Designing an antibody against a DUF6894 protein

A tryptophan sits in a loop at this binding site, near a phenylalanine and a valine, offering a greasy patch on a surface dotted with acidic side chains. The target is a DUF6894 domain-containing protein from Salinarimonas soli, possibly just one domain of it.

Target sequence: MCAYRFHCTNGTDLVVDETGHMIELESDLSDRAADVALEVLLRFPITDLSAWLVTVQDGDGRQVDVIGFDELLDLACRKPRVLATFGHGQQEAHAPGA

Starting antibody Fv: VH: QVQLVQSGAEVKKPGSSVKVSCKASGYTFKYYFIHWVRQAPGQGLEWIGYILNSKGRTEYNQNFKDKATITADESTNTAYMELSSLRSEDTAFYFCARHQFPGDYWGQGTTVTVSS VL: DIQLTQSPSSLSASVGDRVTMSCKSSQSLQNKYSPIYSLAWYQQKPGKAPKLLIYWADKLESGVPSRFSGSGSGTDFTLTISSLQPEDIATYYCHQTLSGRTFGGGTKLEIK

The predicted pose of the binder on its target:
Amino acid sequence: MCAYRFHCTNGTDLVVDETGHMIELESDLSDRAADVALEVLLRFPITDLSAWLVTVQDGDGRQVDVIGFDELLDLACRKPRVLATFGHGQQEAHAPGA
Amino acid sequence: QVQLVQSGAEVKKPGSSVKVSCKASGYTFKYYFIHWVRQAPGQGLEWIGYILNSKGRTEYNQNFKDKATITADESTNTAYMELSSLRSEDTAFYFCARHQFPGDYWGQGTTVTVSS
Amino acid sequence: DIQLTQSPSSLSASVGDRVTMSCKSSQSLQNKYSPIYSLAWYQQKPGKAPKLLIYWADKLESGVPSRFSGSGSGTDFTLTISSLQPEDIATYYCHQTLSGRTFGGGTKLEIK
């Protein structure tokens, strides 16, 4: 069980993961990153998703992964409810993924 | 072990252009921001712009929008900055940096000298 | 554009002294998405690239000696060296990343 930080950035703007997340399995890091990205999109009026990244840092502050919002959103868009929870009129509808 | 290695010093005439390279190594992640910063002799630091590698997205300091063009080659992990219409005021030390806090890495700098 | 004003422009101190230097911003550097300040401190030695010391106003970068600390809020920020060492001779820059990334003019630190 390790504490990780999931900070989000587009190179200029920053959403800091103030509390961190306790993760048991490293395979869970990408799922947590997706949750963090979706939470950020629900909270803030971000319109240029292609520039946003989730940076994953371990307890020592070392970067262990970097994942694009668009990659994470693509996975989330395959689920029926995800695009309906984004802010007003900012997302294009996608063909349903399997 | 991350390294940013920049191309060598350049001496250019006014009105010409120069292209400085910044090769990243020891970095295994797909996405990173490469920033460019200049420092005129005896002066402070001035941010030029950045590129998000693998996506080609750039942002520029307004003062450099007509001066600098930042590009990247994903196959070689190399970012480039081209300065056009060079003037004597463009004589400076130019740095590239991988800059997404925490974790900050800088190239060694490239001197560009503009003189006739 | 956000302007950063550093003071003093130069500073002399003795080994072992507590050293402070100031950075003032033309507007608040509070981040719009998080309760942090988008202010960093860099050390630059002659002929070398800048080295990050402090980020988000008060967070120490990994590998930076604990004698360095940052403080402040809003528009007023301070870098402190608790016990000056000979290797701390450098110019120190503050840097904001809230809007249109800018650097302060620098504070040149010398040893008496």
């Amino acid at each position: 069980m390790c504490a990780y930080r999931f900070h989000c950035t587009n190179g200029t703007d920053l959403v800091v993961d103030e509390t961190g997340h306790m993760i048991e399995l490293e395979s869970d890091l990408s799922d947590r990153a997706a949750d963090v990205a979706l939470e950020v999109l629900l909270r803030f009026p971000i319109t240029d998703l292609s520039a946003w990244l989730v940076t994953v840092q371990d307890g020592d502050g070392r970067q262990v992964d970097v994942i694009g919002f668009d990659e994470l959103l693509d996975l989330a868009c395959r689920k029926p409810r995800v695009l309906a929870t984004f802010g007003h009129g900012q997302q294009e509808a996608h063909a349903p993924g399997a | 072990q991350v390294q940013l290695v920049q191309s060598g010093a350049e001496v250019k005439k006014p009105g010409s252009s120069v292209k400085v390279s910044c090769k990243a190594s020891g970095y295994t992640f797909k996405y990173y921001f490469i920033h460019w910063v200049r420092q005129a002799p005896g002066q402070g630091l001035e941010w030029i712009g950045y590129i998000l590698n693998s996506k080609g997205r750039t942002e520029y300091n307004q003062n450099f929008k007509d001066k600098a063009t930042i590009t990247a080659d994903e196959s070689t992990n190399t970012a480039y900055m081209e300065l056009s219409s060079l003037r004597s005021e463009d004589t400076a030390f130019y740095f590239c940096a991988r800059h997404q806090f925490p974790g900050d890495y800088w190239g060694q700098g490239t001197t560009v000298t503009v003189s006739s | 554009d956000i302007q950063l004003t550093q003071s003093p422009s130069s500073l002399s101190a003795s080994v072992g002294d507590r050293v402070t230097m100031s950075c003032k911003s033309s507007q608040s550097l509070q981040n719009k998405y998080s309760p942090i300040y988008s202010l960093a401190w860099y050390q630059q030695k002659p002929g070398k690239a800048p080295k990050l010391l402090i980020y988000w106003a008060d967070k120490l970068e990994s590998g930076v000696p604990s004698r360095f600390s940052g403080s402040g809020s809003g528009t007023d920020f301070t870098l402190t060296i608790s016990s000056l060492q000979p290797e701390d001779i450098a110019t120190y820059y503050c840097h904001q990343t809230l809007s249109g990334r800018t650097f302060g003019g620098g504070t040149k630190l010398e040893i008496k």

All structures and binding changes here are computed predictions, not laboratory observations. Binder residues carry HC or LC for heavy or light chain, and unprefixed residues belong to the target. Numbering runs sequentially along each chain and follows no antibody scheme.

At the start, LC Tyr33 rests on that tryptophan, Trp52, and its neighbours. HC Phe29 lies along Gln63 to Val66, while HC Lys30, HC Lys55 and HC Arg57 pair with Glu71, Asp70 and Asp48 respectively. Each design is made from, and compared with, the best design so far, initially this one.

1. With HC phenylalanine 33 to leucine, LC tyrosine 33 to serine and LC arginine 101 to alanine introduced, predicted affinity falls sharply. Previously, HC Phe33 covers Asn10, Gly11 and Leu53, LC Tyr33 lies against Asp13, Leu14, Val15, Phe44 and Trp52, and LC Arg101 hydrogen-bonds to the Gly11 backbone. No reliable pose emerges for the variant. Shrinking all three side chains plausibly removes too much contact.

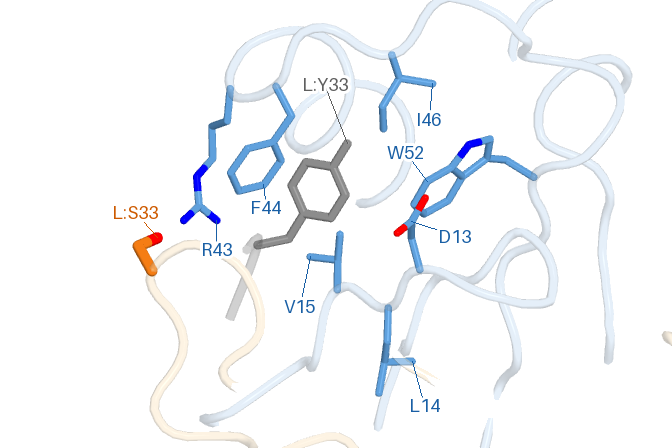
LC tyrosine 33 to serine, overlaid on the earlier pose near Val15, Phe44 and Trp52, with the old side chain gray, the new one orange and target residues blue. Throughout, dashed lines are the polar contacts of just the one model drawn; the text follows the consensus of the predictions, so the two can differ.

2. For HC lysine 55 to methionine, LC proline 35 to aspartate and LC tryptophan 56 to glutamine, the computed verdict is much worse binding. The complex cannot be placed with confidence, but the chemistry suggests reasons. Methionine cannot keep the salt bridge to Asp70, aspartate puts negative charge where proline touched Glu18, and glutamine lacks the broad ring that covered His7, Leu14 and Val16.

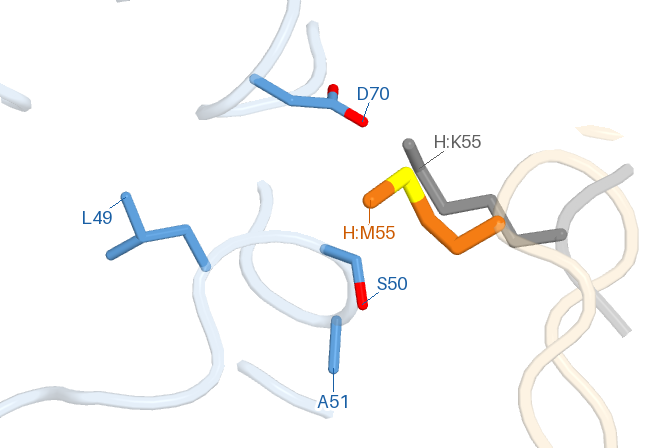
HC lysine 55 to methionine, overlaid on the earlier pose near Ser50 and Asp70.

3. Should HC phenylalanine 29 to arginine, LC tyrosine 33 to arginine and LC threonine 97 to serine be made, recognition is predicted to stay about the same. HC Arg29 gives up Gln63 and Val66 but hydrogen-bonds to the Val64 backbone. LC Arg33 forms a salt bridge with Asp13 while still lying against Val15, Phe44 and Trp52. LC position 97 only grazes Thr12 either way. Arginine's long stem and charged tip may offset the lost rings.

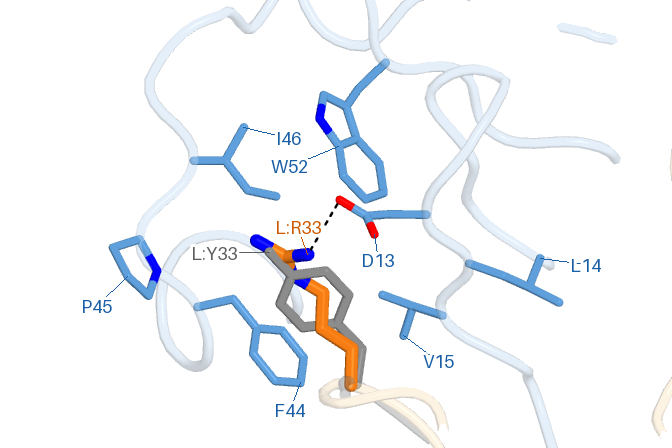
LC tyrosine 33 to arginine, with Asp13, Val15, Phe44 and Trp52.

4. The predicted binding change for HC phenylalanine 29 to glutamate, LC lysine 32 to arginine and LC serine 34 to threonine is a decrease. HC Glu29 hydrogen-bonds to Gln63 and touches Val66 but leaves Val64 and Asp65. LC Arg32 preserves the salt bridge to Asp13, whereas LC Thr34 trades a hydrogen bond to the Val16 backbone for contact with Val15. Replacing a ring with an acid on this acidic surface may contribute.

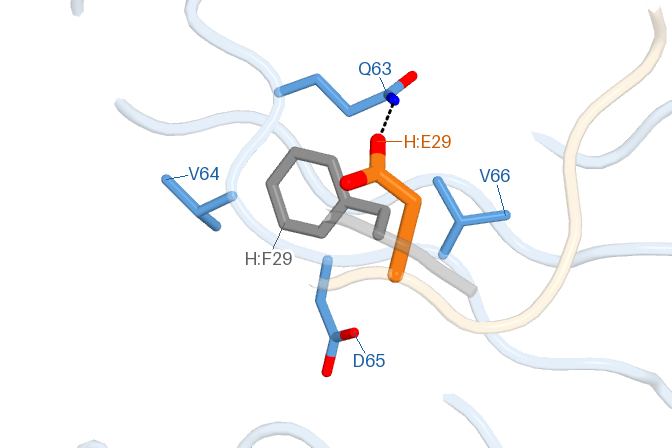
HC phenylalanine 29 to glutamate, beside Gln63, Val64, Asp65 and Val66.

5. With HC tyrosine 50 to histidine, HC arginine 57 to serine and LC isoleucine 36 to leucine in place, modelled affinity drops steeply, and no dependable pose remains. The original residues hydrogen-bond to the Asn10 backbone, pair with Asp48 and pack against Val16, respectively. Removing arginine's charge and reach is the most drastic change, though its share of the loss is unknown.

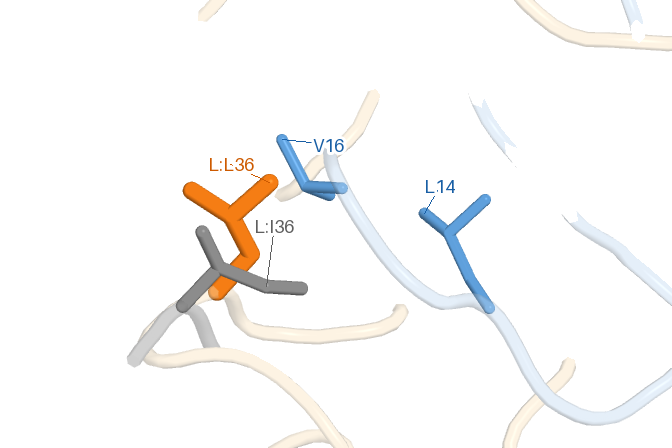
LC isoleucine 36 to leucine, near Leu14 and Val16.

6. The verdict on HC glutamine 100 to leucine, HC glycine 103 to glutamate and LC leucine 98 to lysine is improved predicted binding. HC Leu100 exchanges a hydrogen bond to Gln63 for packing against Thr55 and Val66, strand residues whose methyl groups suit a hydrophobic partner. HC Glu103 reaches Gln63, where glycine made no lasting contact. LC Lys98 has no consistent partner. The two HC substitutions offer the likeliest explanation, and all three carry forward in the new best design so far.

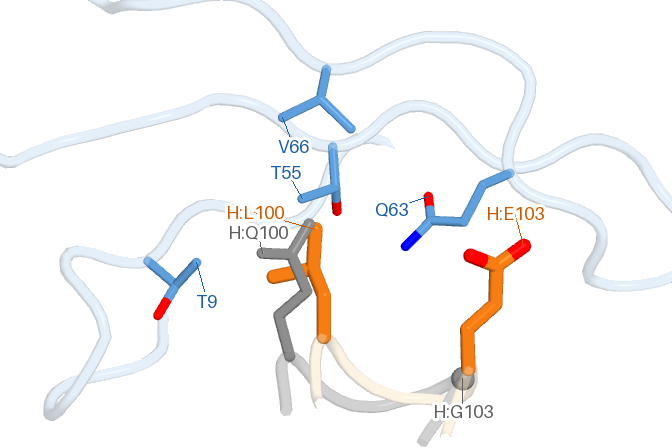
HC glutamine 100 to leucine and HC glycine 103 to glutamate, with Thr9, Thr55, Gln63 and Val66.

7. Should HC phenylalanine 101 to proline, LC proline 35 to serine and LC isoleucine 36 to valine be made, recognition is expected to improve. HC Pro101 gives up packing on Leu14 and a backbone hydrogen bond to Gln57, LC Ser35 only brushes Glu18, and LC Val36 keeps Val16. The gains appear nearby: HC Leu100 shifts from Thr55 to Thr9, HC Pro102 meets Gln57, and HC Glu103 hydrogen-bonds to Gln63. Proline may stiffen the third HC loop in a useful shape. All three substitutions join the best design so far.

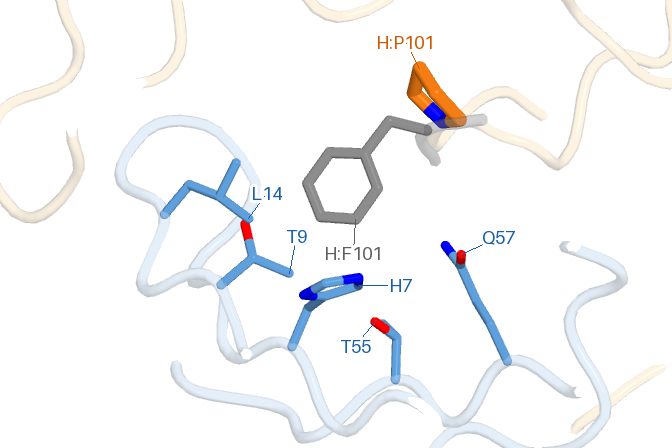
HC phenylalanine 101 to proline, with Thr9, Leu14 and Gln57.

8. For LC lysine 32 to arginine, LC tyrosine 33 to arginine and LC arginine 101 to methionine, computed binding decreases. LC Arg32 loses hold of Asp13. LC Arg33 pairs with that aspartate but no longer covers Trp52, and LC Met101 cannot supply the hydrogen bond to Gly11. Since LC Arg33 was tolerated in design 3, its companions or the changed background may matter more.

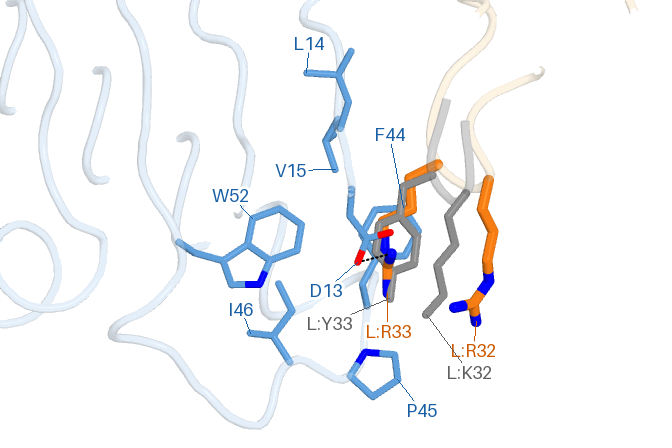
LC tyrosine 33 to arginine and LC lysine 32 to arginine, with Asp13, Phe44 and Trp52.

9. With HC leucine 100 to lysine, LC lysine 32 to arginine and LC tyrosine 33 to glutamate introduced, predicted affinity plunges, and the binder finds no convincing pose. Lysine brings charge where leucine packed against Thr9. Glutamate would face both the like-charged Asp13 and the greasy Val15, Phe44 and Trp52, a likely mismatch.

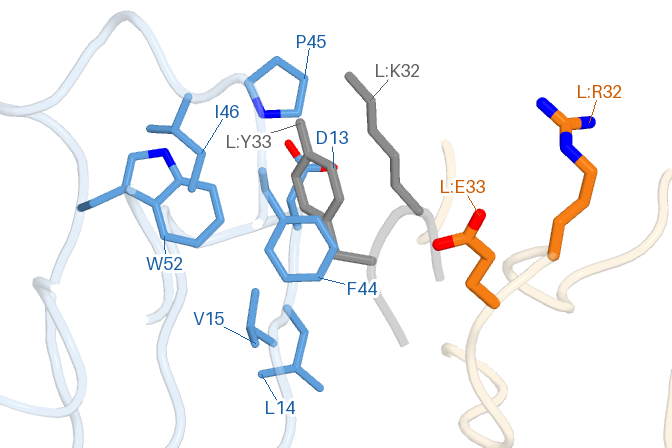
LC tyrosine 33 to glutamate and LC lysine 32 to arginine, overlaid on the earlier pose near Asp13, Phe44 and Trp52.

10. For HC tyrosine 31 to glutamine, HC glutamate 103 to methionine and LC arginine 101 to glycine, the modelled verdict is far weaker binding. HC Gln31 still hydrogen-bonds to Glu71 but moves from Leu53 to Val66. The hydrogen bonds from HC Glu103 to Gln63 and from LC Arg101 to Gly11 vanish, and HC Phe29 leaves Gln63, Val64 and Asp65. New packing elsewhere apparently cannot compensate.

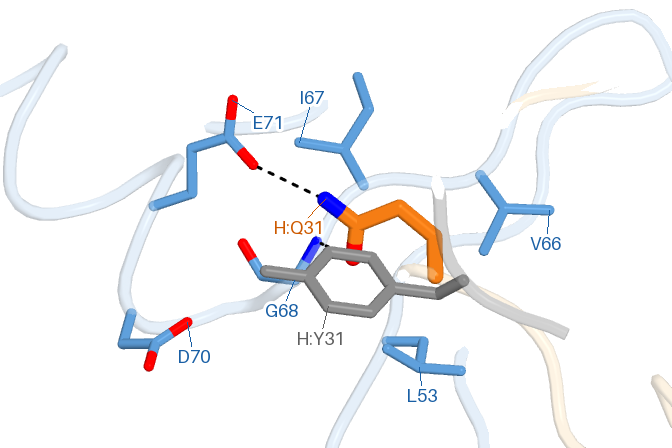
HC tyrosine 31 to glutamine, with Leu53, Val66 and Glu71.

11. Should HC phenylalanine 33 to leucine, LC tyrosine 33 to phenylalanine and LC threonine 97 to alanine be made, predicted recognition continues essentially unaltered. LC Phe33 keeps the tyrosine's partners and adds Pro45, suggesting the hydroxyl is dispensable. HC Leu33 only skims Gly11, but HC Leu52 now reaches Leu53, perhaps filling in for the ring. LC Ala97 stays marginal. The best design so far is unchanged.

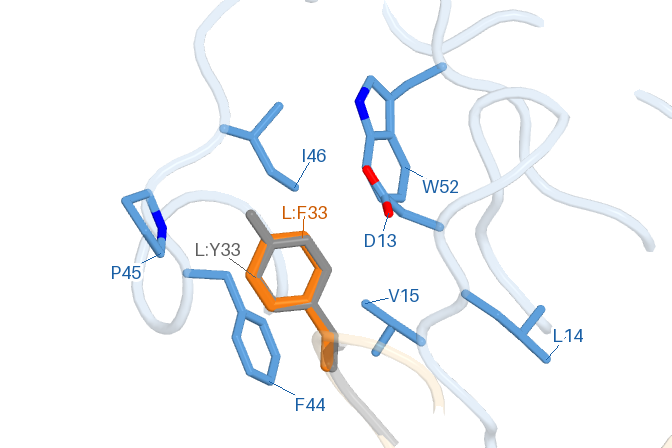
LC tyrosine 33 to phenylalanine, with Val15, Phe44, Pro45 and Trp52.

12. The expected binding change for HC tyrosine 31 to serine, HC phenylalanine 33 to tryptophan and HC glutamate 59 to valine is a decline. HC Trp33 keeps Asn10, Gly11 and Leu53, and HC position 59 stays clear of the target. HC Ser31, however, loses Glu71 and scarcely reaches Leu53. HC Phe29 slips as in design 10, hinting that HC Tyr31 helps seat its loop.

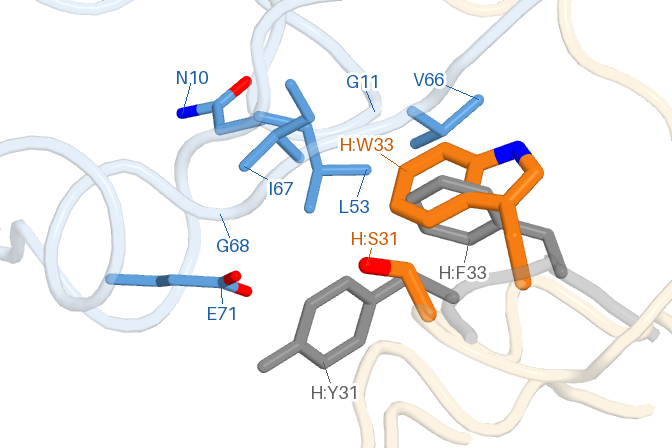
HC phenylalanine 33 to tryptophan and HC tyrosine 31 to serine, with Asn10, Gly11, Leu53 and Glu71.

13. With HC tyrosine 50 to leucine, LC lysine 32 to valine and LC lysine 98 to arginine introduced, computed affinity falls. HC Leu50 loses a faint contact with Asn10, and LC Arg98, like the lysine, just grazes Thr12. Short, uncharged LC Val32 hardly reaches Asp13, which may matter. HC Phe29 also lets go of Gln63 and Val64, a shift the local contacts do not explain.

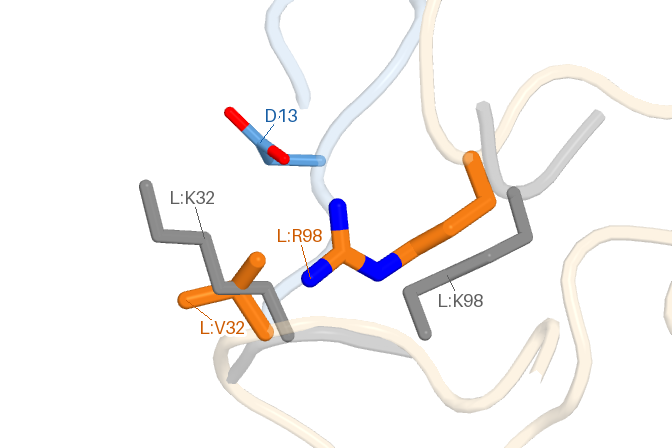
LC lysine 32 to valine and LC lysine 98 to arginine, with Asp13.

14. The verdict on HC phenylalanine 33 to leucine, LC serine 35 to lysine and LC arginine 101 to asparagine is poorer predicted binding. HC Leu33 again only skims Gly11, and LC Lys35 finds no salt bridge with Glu18. LC Asn101 is polar but seems too short to reach the Gly11 backbone. Because design 11 tolerated HC Leu33, suspicion falls on the LC substitutions.

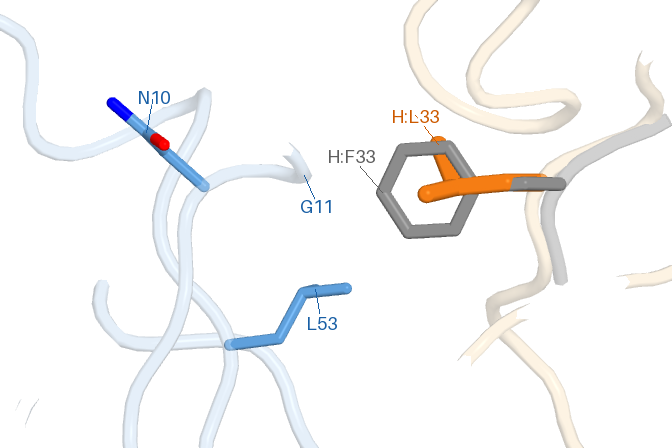
HC phenylalanine 33 to leucine, with Asn10, Gly11 and Leu53.

15. Should HC phenylalanine 33 to histidine, HC proline 102 to leucine and LC serine 34 to tryptophan be made, recognition is predicted to deteriorate greatly, leaving no trustworthy pose. Histidine puts a more polar ring beside Leu53, and leucine removes a rigid residue that rested on Gln57. LC Ser34 sits against Val16 and hydrogen-bonds to the Leu14 backbone, a spot where tryptophan may not fit.

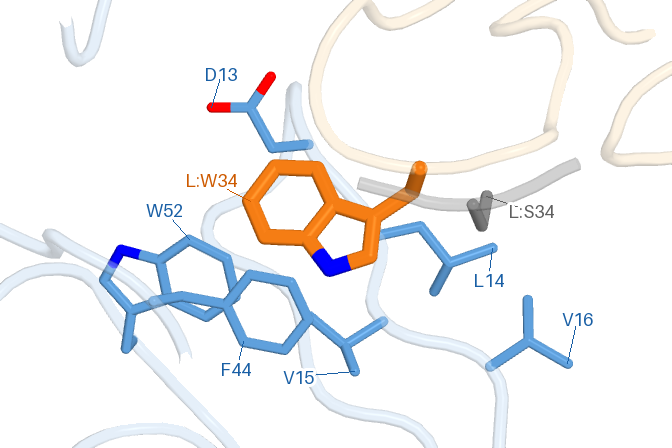
LC serine 34 to tryptophan, with Leu14, Val15 and Val16.

16. For HC tyrosine 50 to glycine, HC lysine 55 to phenylalanine and LC serine 34 to leucine, the predicted change is a large decrease, with the pose unresolved. Phenylalanine can replace neither the lysine's salt bridge to Asp70 nor its hydrogen bond to the Ser50 backbone. Leucine lacks the hydroxyl of LC Ser34, and glycine removes a large side chain near Asn10. Any of these could contribute.

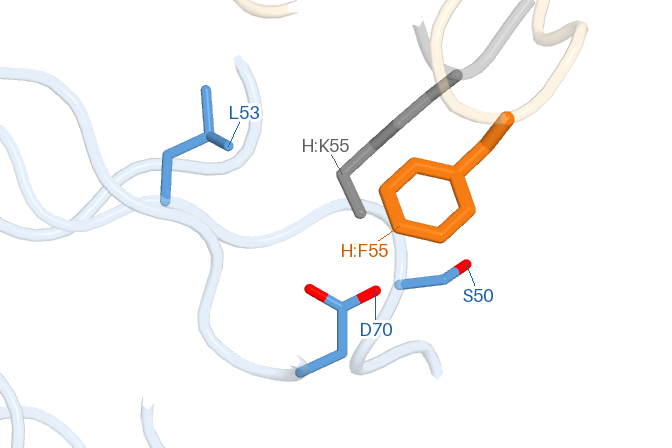
HC lysine 55 to phenylalanine, overlaid on the earlier pose near Ser50 and Asp70.

The best design overall is design 7, which carries HC Leu100, HC Pro101, HC Glu103, LC Ser35, LC Val36 and LC Lys98. It is predicted to bind far better than the start, with moderate confidence in the modelled interface.

Final sequence: VH: QVQLVQSGAEVKKPGSSVKVSCKASGYTFKYYFIHWVRQAPGQGLEWIGYILNSKGRTEYNQNFKDKATITADESTNTAYMELSSLRSEDTAFYFCARHLPPEDYWGQGTTVTVSS VL: DIQLTQSPSSLSASVGDRVTMSCKSSQSLQNKYSSVYSLAWYQQKPGKAPKLLIYWADKLESGVPSRFSGSGSGTDFTLTISSLQPEDIATYYCHQTKSGRTFGGGTKLEIK

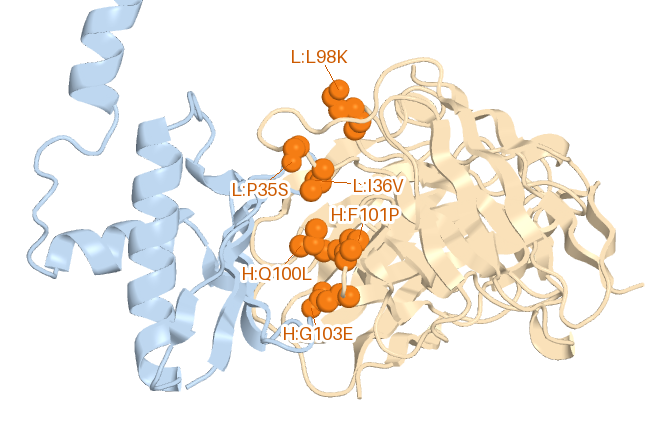
The whole final complex, with the target pale blue, the binder pale orange and side chains that differ from the start as orange spheres.

What does this target want? Because substitutions always came in groups, each preference is an inference. The predictions favor a hydrophobic residue at HC 100 against the strand bearing Thr9, prolines at HC 101 and 102 beside Gln57, and a hydrogen-bonding glutamate at HC 103 for Gln63. They favor rings at HC 29 along Gln63 to Val66, at HC 31 between Leu53 and Glu71, and at LC 56 over His7 and Leu14. At LC 33, tyrosine or phenylalanine suits the Trp52 patch. Arginine can be tolerated there and at HC 29, as can leucine for the ring at HC 33.

The predictions also favor keeping lysines at HC 30, HC 55 and LC 32, facing Glu71, Asp70 and Asp13. The target's backbone from Gly11 to Leu14 takes hydrogen bonds from LC Arg101, LC Asn31 and the small LC Ser34. They disfavor acids at HC 29 or LC 33, bulk at LC 34, and replacing HC Tyr31, HC Tyr50, HC Lys55 or LC Arg101.